Side-chain choices in a nanobody against a DUF2007 domain-containing protein

Target, a DUF2007 domain-containing protein from the FCB group: MSYREPLVTVITATNPGLLAVIKSVLDDAEIPCITRGEGFQTLYAAGHVDVLVFESDAEQARALLKDL

Starting nanobody (VHH): QVQLVESGGGLVQAGDSLRLSCAASGLTDSISVMGWFRQAPGREREFVASIRVSSGSTYGTDSVKGRFAISRDNAKNTMYLQMNSLKPEDTAVYYCAARARISPYLSDRYWGQGTQVTVSS

The predicted pose of the binder on its target:
Amino acid sequence: MSYREPLVTVITATNPGLLAVIKSVLDDAEIPCITRGEGFQTLYAAGHVDVLVFESDAEQARALLKDL
Amino acid sequence: QVQLVESGGGLVQAGDSLRLSCAASGLTDSISVMGWFRQAPGREREFVASIRVSSGSTYGTDSVKGRFAISRDNAKNTMYLQMNSLKPEDTAVYYCAARARISPYLSDRYWGQGTQVTVSS
């Protein structure tokens, strides 16, 4: 049985500095991620960016990111 | 396509060990991550452990850390779960899963049919 693996949100970044740290942590763990809302954050100066990973990486990603 | 077949389940007593196997076949070159999930009756399927094919890096959930070890034999396309110090709460159907990468933003997920592990007190 197979299906297209969903992308799920694991953390929301409230500023660009935090986002950069999140991307670095996930990259070190070889966890690919997609961001949603970066353009919105730039336009509104106070928005947030959702960070999504493949479902199979979500448990590990959340564990790595829990103290940010 | 990828096929996953689990084996090694059975009935054991608390404190015993078991080793589960998951043989992958078909178009296995695109598999990037393999892992184990388990589902006890009346509960949601839960993550147990995963391994990255390229690096061999592993991760296991807190409830099994120190007791279960995931590994992979690249030559045989077979993943293992060594389960030590088994407890009755480890009773579940154990499922093998694999992620096959299509592109940086697209992957497909494959599931095996499951193998029953029963731990009696």

The site spans the target's N-terminal stretch, M1 to E5, a neighbouring surface around P32, I34 and F54, and an acidic region that includes E30, D57 and E59. In the starting design, the binder's CDR3 pairs backbone to backbone with the N-terminal stretch, while CDR2 faces the acidic region. All structures and outcomes here are computed estimates, and none has been tested by experiment.

Numbering runs sequentially along each chain, without an antibody scheme, and residues below belong to the binder unless assigned to the target. Each candidate is built on and compared with the reference, the best design so far.

1. What does S55->N/S107->A do in CDR2 and CDR3? Prediction: The candidate ranks higher and becomes the reference. A107 keeps serine's backbone hydrogen bond with target E5 and its packing on target F54, where a methyl group may suit the aromatic ring better than a hydroxyl. N55 rests against target E30 without the former hydrogen bond, which S54 now supplies. Either substitution could account for the gain.

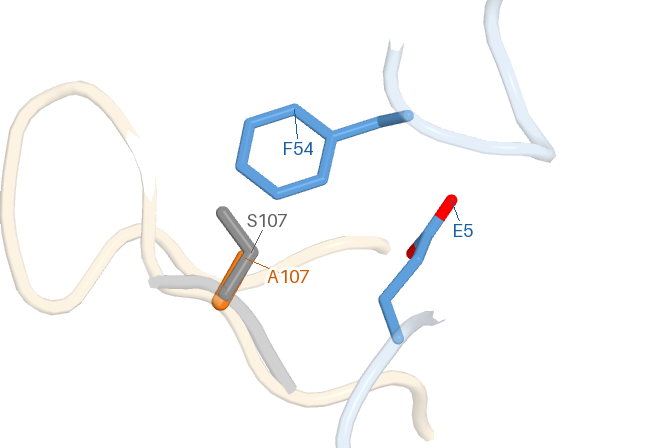
S107->A near target E5 and F54, with the old side chain in gray, the new one in orange and target residues in blue. Dashes in these pictures mark polar contacts in a single prediction; some don't hold up in repeat predictions, and the text doesn't count them.

2. How does V33->A/R52->L fare in CDR1 and CDR2? Prediction: It ranks far lower, with no reliable placement on the target. In the reference, R52 forms a salt bridge with target D57 and hydrogen bonds to target Q60 and the backbone of target A29 and E30. Leucine's side chain can make none of these. V33 only grazes the target, so losing arginine is the likelier cause.

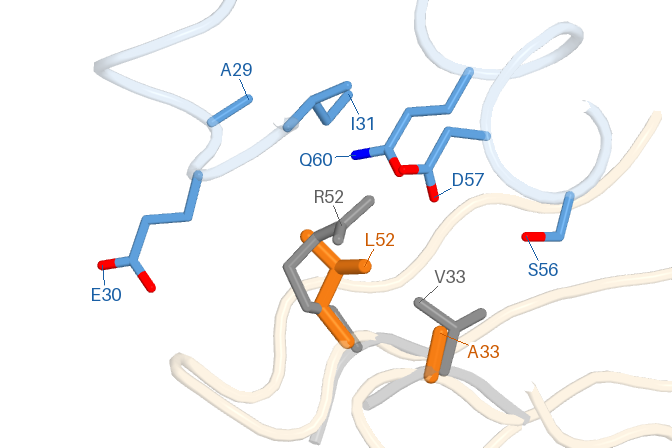
R52->L and V33->A beside target A29, E30, S56, D57 and Q60.

3. What follows from N55->L/Y105->F/R109->K, in CDR2 and CDR3? Prediction: The modelled interface deteriorates. K109 preserves the backbone bond with target Y3 but, despite its positive charge, loses arginine's salt bridges with target E5 and E55, along with packing on target S56. The ring at 105 shifts from target C33 to I34, and L55 still lies against target E30. The cost cannot be assigned to one substitution.

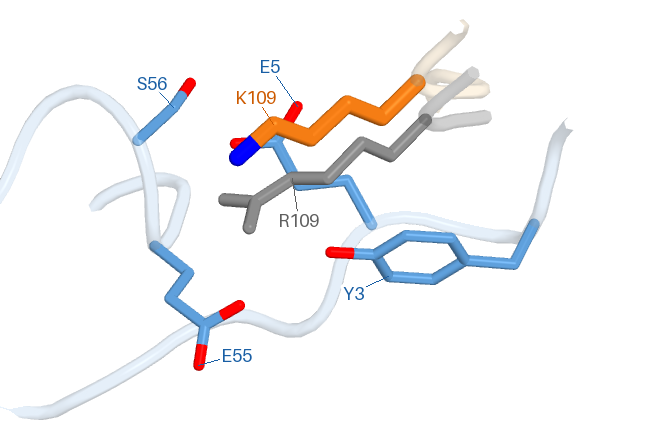
R109->K among target Y3, E5, E55 and S56.

4. Where does N55->S/L106->I/R109->L rank? Prediction: It ranks higher, and all three substitutions carry forward. S55 recovers its hydrogen bond to target E30, and I106 packs against target R4 as leucine does. L109 gives up the salt bridges but keeps the backbone bond and lies against target Y3 and E5, plausibly a good setting for a nonpolar side chain. Framework F37 now meets target S56. T61 gains a hydrogen bond to target E59 and R99 a salt bridge with target E5, but both also appear in candidate 3, so they alone do not explain the gain.

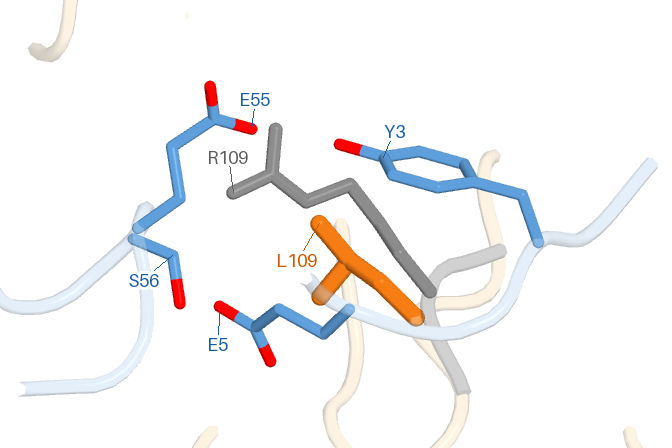
R109->L with target Y3, E5, E55 and S56.

5. What happens with S55->Y/R99->G? Prediction: The candidate falls far below the reference and has no dependable docked position. R99, in CDR3, normally forms salt bridges with target E5 and D57, leans on target F54 and hydrogen bonds to target S56. Glycine removes that whole side chain, while tyrosine adds bulk where S55 bonds to target E30. Both may contribute.

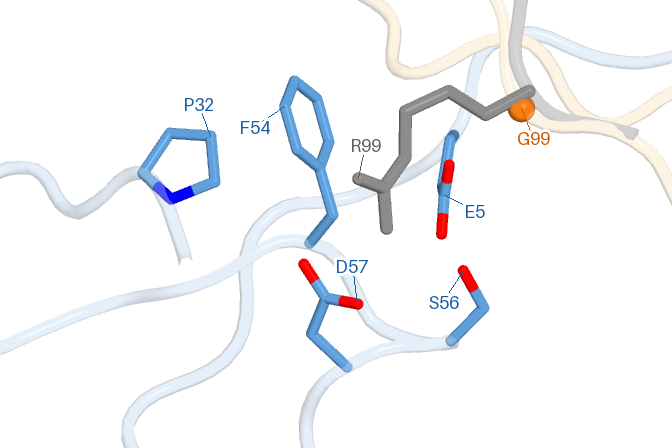
R99->G laid onto the reference pose, near target E5, F54, S56 and D57.

6. What is the effect of D108->G alone, in CDR3? Prediction: The modelled interface deteriorates sharply. The salt bridge with target R4 disappears, and glycine only brushes target Y3. Nearby, L109 loses its packing on target Y3 and W111 its backbone bond with target M1, although Y110 gains contact with that methionine. Aspartate probably helps hold this whole segment against the target's strand, and glycine's flexibility may add to the damage.

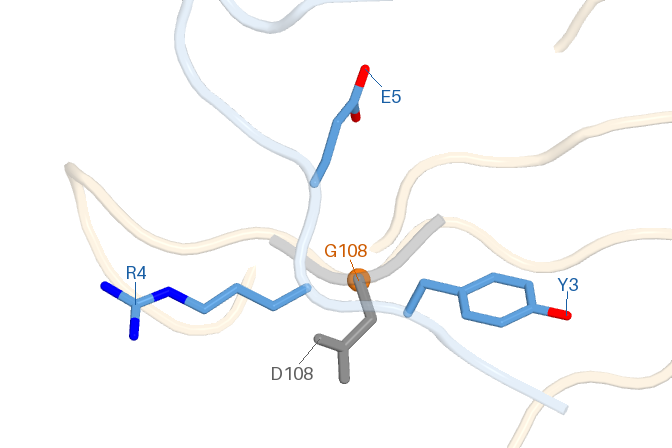
D108->G beside target Y3, R4 and E5.

7. How does Y59->N/A107->P/D108->E compare? Prediction: It ranks much lower, and no trustworthy complex emerges. Proline lacks the amide hydrogen used in strand pairing, so it may disrupt the backbone bond between position 107 and target E5. Asparagine removes the CDR2 ring resting on target Q60, and glutamate lengthens the acid that pairs with target R4. These effects cannot be separated here.

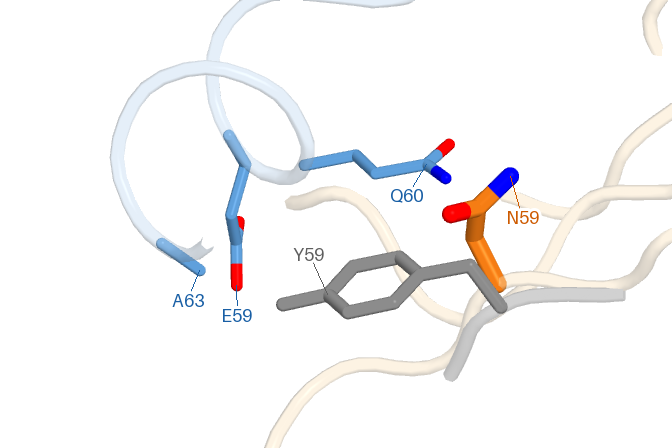
Y59->N laid onto the reference pose, near target E59, Q60 and A63.

8. What does R101->N do in CDR3? Prediction: The modelled interface improves, making this candidate the reference. Position 101 is peripheral: arginine only skims target P32, and asparagine just reaches target F54. The gain belongs to this substitution, but the contacts do not explain it.

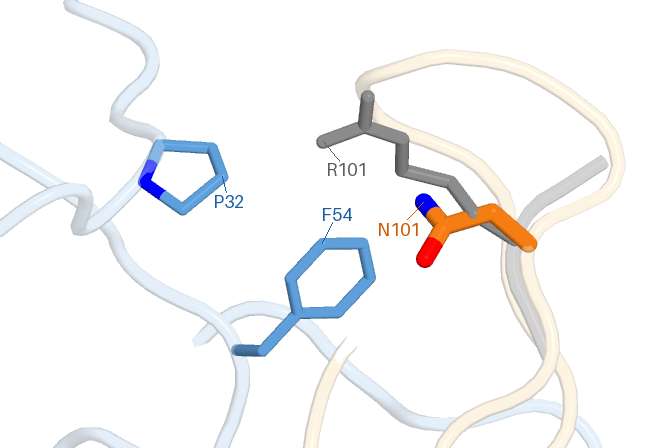
R101->N with target P32 and F54.

9. How does L109->N fare on its own? Prediction: It ranks far lower. Asparagine keeps the backbone bond with target Y3 and even adds a hydrogen bond to target E5. However, R99 trades its salt bridge with that glutamate for simple packing, and neither residue 109 nor F37 now packs against target S56. One reading is that the new hydrogen bond displaces a more valuable interaction.

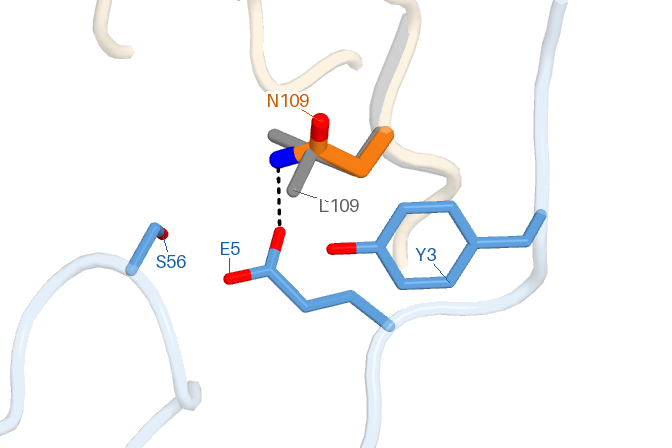
L109->N among target Y3, E5 and S56.

10. What comes of R99->E/I102->V/L109->D, all in CDR3? Prediction: The ranking drops steeply, and the binder's placement is uncertain. Glutamate reverses the charge facing target E5 and D57, while aspartate puts another acid where leucine lies against target E5. Repulsion is a likely explanation. I102 has only marginal contact with target R4, though its shortening cannot be assumed harmless.

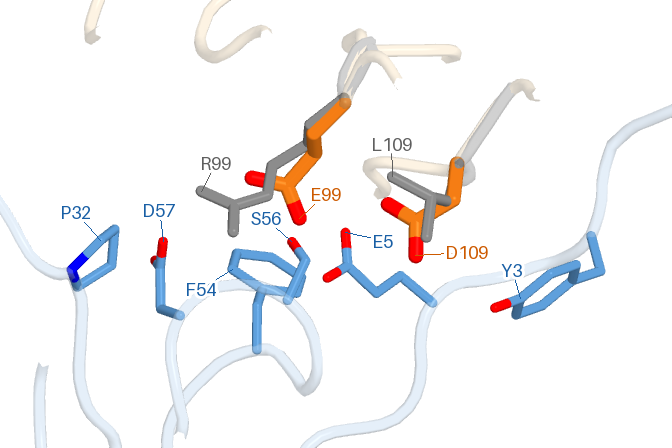
R99->E and L109->D laid onto the reference pose, with target Y3, E5, F54, S56 and D57.

11. What about R52->D/Y59->H in CDR2? Prediction: This pair ranks far lower, without a convincing docked arrangement. Aspartate puts negative charge where arginine pairs with target D57, and it cannot donate arginine's hydrogen bond to the backbone of target E30. Histidine also offers target Q60 a smaller ring than tyrosine. The charge reversal seems the stronger suspect, but it is not isolated.

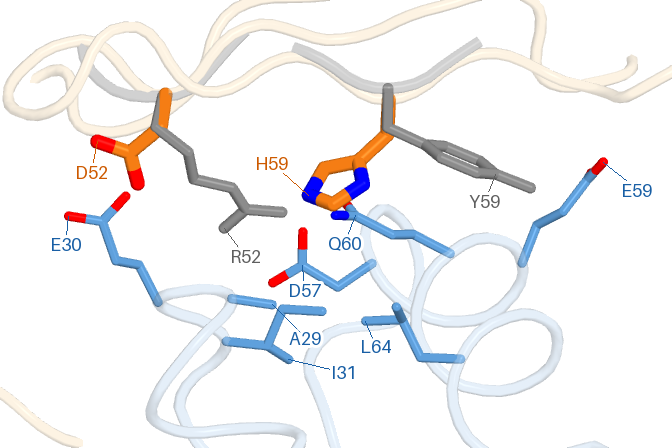
R52->D and Y59->H laid onto the reference pose, near target E30, D57, E59 and Q60.

12. What is the result of R99->Y alone? Prediction: The candidate ranks far below the reference and cannot be positioned reliably. Tyrosine could in principle pack against target F54 and offer a hydrogen bond, but it cannot form salt bridges with target E5 and D57. This single substitution suggests that bulk and polarity are insufficient here without arginine's charge and reach.

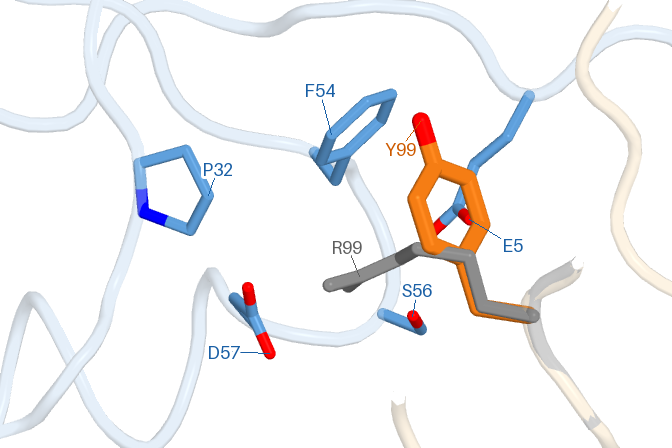
R99->Y laid onto the reference pose, beside target E5, F54, S56 and D57.

13. How does S54->H/D108->Q, in CDR2 and CDR3, turn out? Prediction: The modelled interface deteriorates greatly. Q108 packs against target S2 and Y3 and hydrogen bonds to both, but the salt bridge with target R4 is gone. H54 keeps no steady contact where serine grazes target E30. Y105 also loses its packing on target P32 and C33, and L109 on target S56. Taken with candidate 6, this suggests that neutral contacts are a poor exchange for the charge pair.

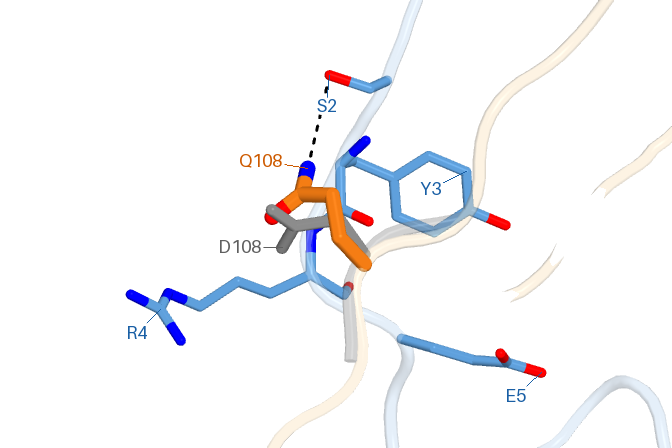
D108->Q beside target S2, Y3, R4 and E5.

14. Where does R99->E/Y105->E/D108->A place? Prediction: It ranks much lower, leaving the complex poorly defined. These CDR3 substitutions reverse the charge facing target E5 and D57, replace the ring covering target P32, C33 and I34 with an acid, and remove the partner of target R4. Changes at 99 and 108 are each costly alone, so this says little about Y105 itself.

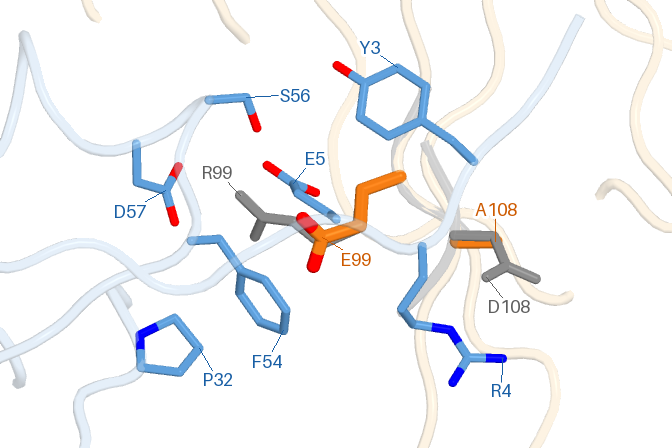
R99->E and D108->A laid onto the reference pose, with target R4, E5, F54 and D57.

15. What does R52->H/R99->N bring? Prediction: A far lower rank results, with no well-supported pose. In the reference, both arginines reach target D57, from CDR2 and CDR3 respectively. Histidine and asparagine can form hydrogen bonds, but they are shorter and largely or wholly uncharged, which probably leaves this acidic patch without a suitable partner.

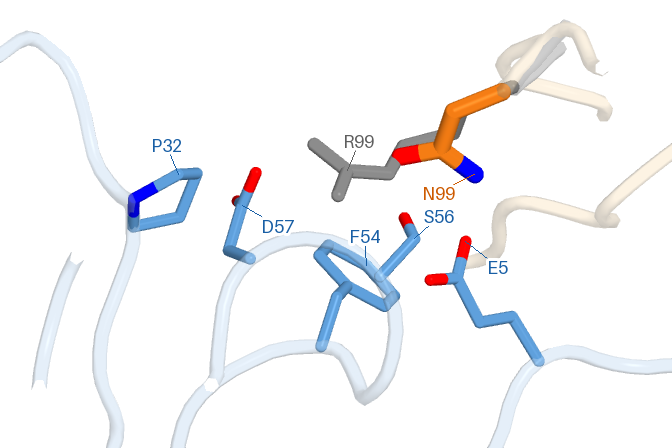
R99->N laid onto the reference pose, near target E5, F54, S56 and D57.

16. How does R52->Q/Y110->D perform? Prediction: It ranks far lower, and its orientation on the target is unresolved. Glutamine retains some of arginine's ability to donate hydrogen bonds but cannot form the salt bridge with target D57. At the end of CDR3, aspartate replaces the ring lying against target S2. The result fits a need for R52, although both substitutions may contribute.

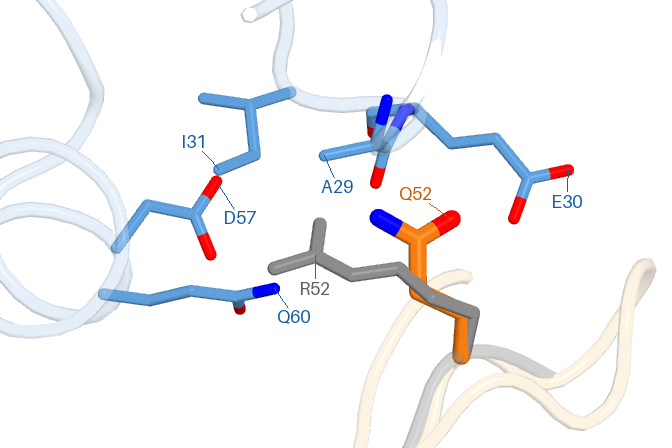
R52->Q laid onto the reference pose, beside target E30, D57 and Q60.

17. What changes with Y59->Q/I102->V? Prediction: The modelled interface deteriorates markedly. Q59 still packs against target Q60 and adds a hydrogen bond to it, while V102, like isoleucine, scarcely reaches target R4. Elsewhere, T61 loses its hydrogen bond to target E59 and W111 its packing on target M1. Tyrosine's broad ring may seat better on the target's helix, but these modest shifts do not fully explain so large a drop.

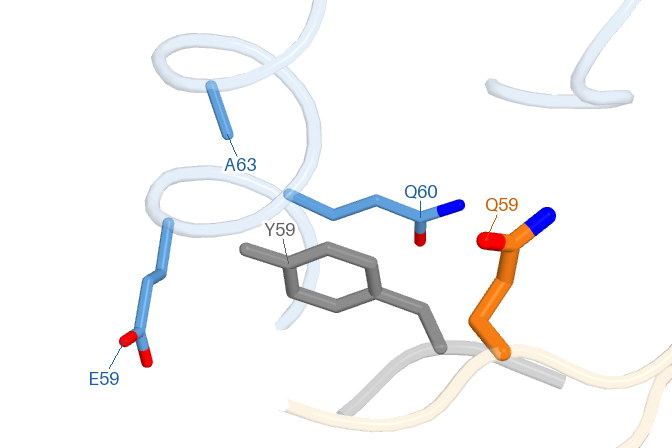
Y59->Q with target E59, Q60 and A63.

18. What is the outcome of I102->W/Y110->D in CDR3? Prediction: The candidate ranks lower. Despite its size, W102 finds no lasting contact with the target. D110 exchanges tyrosine's packing on target S2 for a hydrogen bond, and neighbouring W111 stops packing against target M1. Reduced packing at the end of the strand may be responsible, though the tryptophan could also matter.

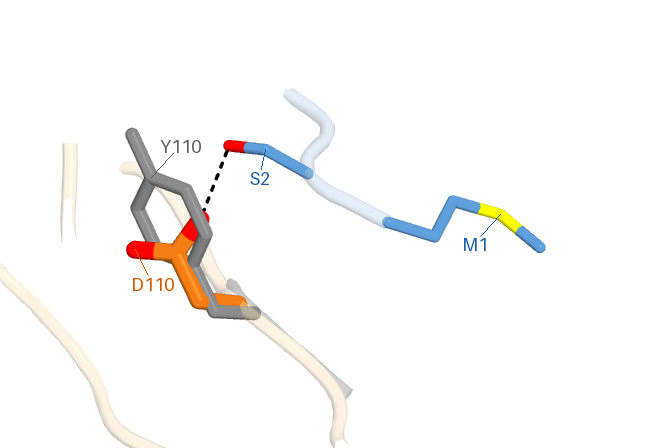
Y110->D beside target M1 and S2.

19. How does R52->Y/S55->H/L109->I compare? Prediction: It ranks far lower, with no credible placement. Tyrosine cannot reproduce the salt bridge from R52 to target D57, and histidine replaces the small hydroxyl that bonds to target E30. Isoleucine keeps position 109 nonpolar but moves the branch point beside target Y3 and E5. Every candidate lacking R52 fares this badly, so isoleucine cannot be judged separately.

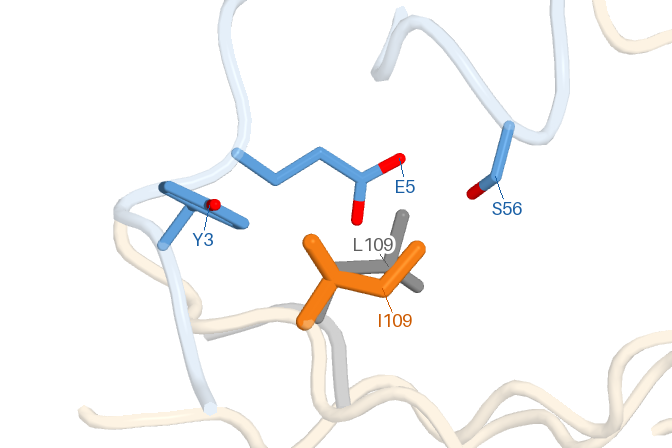
L109->I among target Y3, E5 and S56.

The best design overall is candidate 8, which ranks far higher than the start and has a confidently predicted interface. It carries R101->N/L106->I/S107->A/R109->L, with position 55 back at its original serine.

Final nanobody: QVQLVESGGGLVQAGDSLRLSCAASGLTDSISVMGWFRQAPGREREFVASIRVSSGSTYGTDSVKGRFAISRDNAKNTMYLQMNSLKPEDTAVYYCAARANISPYIADLYWGQGTQVTVSS

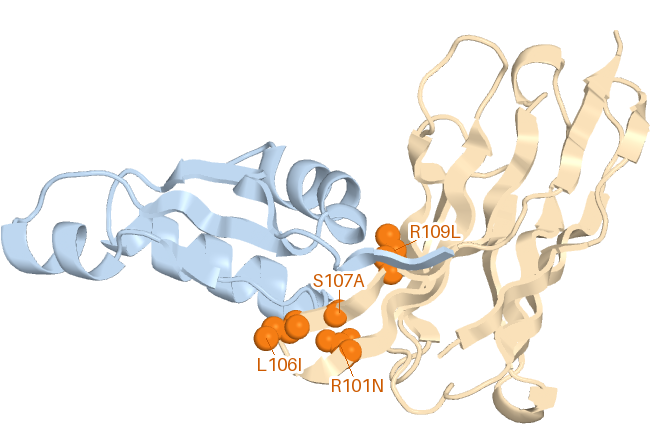
The whole final complex, with the target in pale blue, the binder in pale orange and side chains that differ from the start as orange spheres.

Against this target, the predictions favor a binder that pairs its backbone with the target's N-terminal stretch, through positions 107, 109 and 111, and places complementary charges around it. R99 spans target E5 and D57, R52 also meets target D57, and D108 pairs with target R4. Single substitutions support the roles of R99 and D108, whereas the case for R52 rests on combined ones.

Around these charges, the favored side chains mostly provide packing: leucine at 109 against target Y3 and E5, alanine at 107 against target F54, isoleucine at 106 against target R4, and aromatic rings at 59, 105, 110 and 111. Serine at 55 offers a hydrogen bond to target E30, and asparagine outranks arginine at 101. Of these choices, only those at 101 and 109 are tested singly.

The predictions argue against replacing R52 or R99, neutralizing D108, or putting a short polar or acidic side chain at 109, and proline in the paired segment is suspect. They also caution against trading a salt bridge or a packed surface for an extra hydrogen bond, since the candidates making such exchanges at 59, 108, 109 and 110 all rank lower.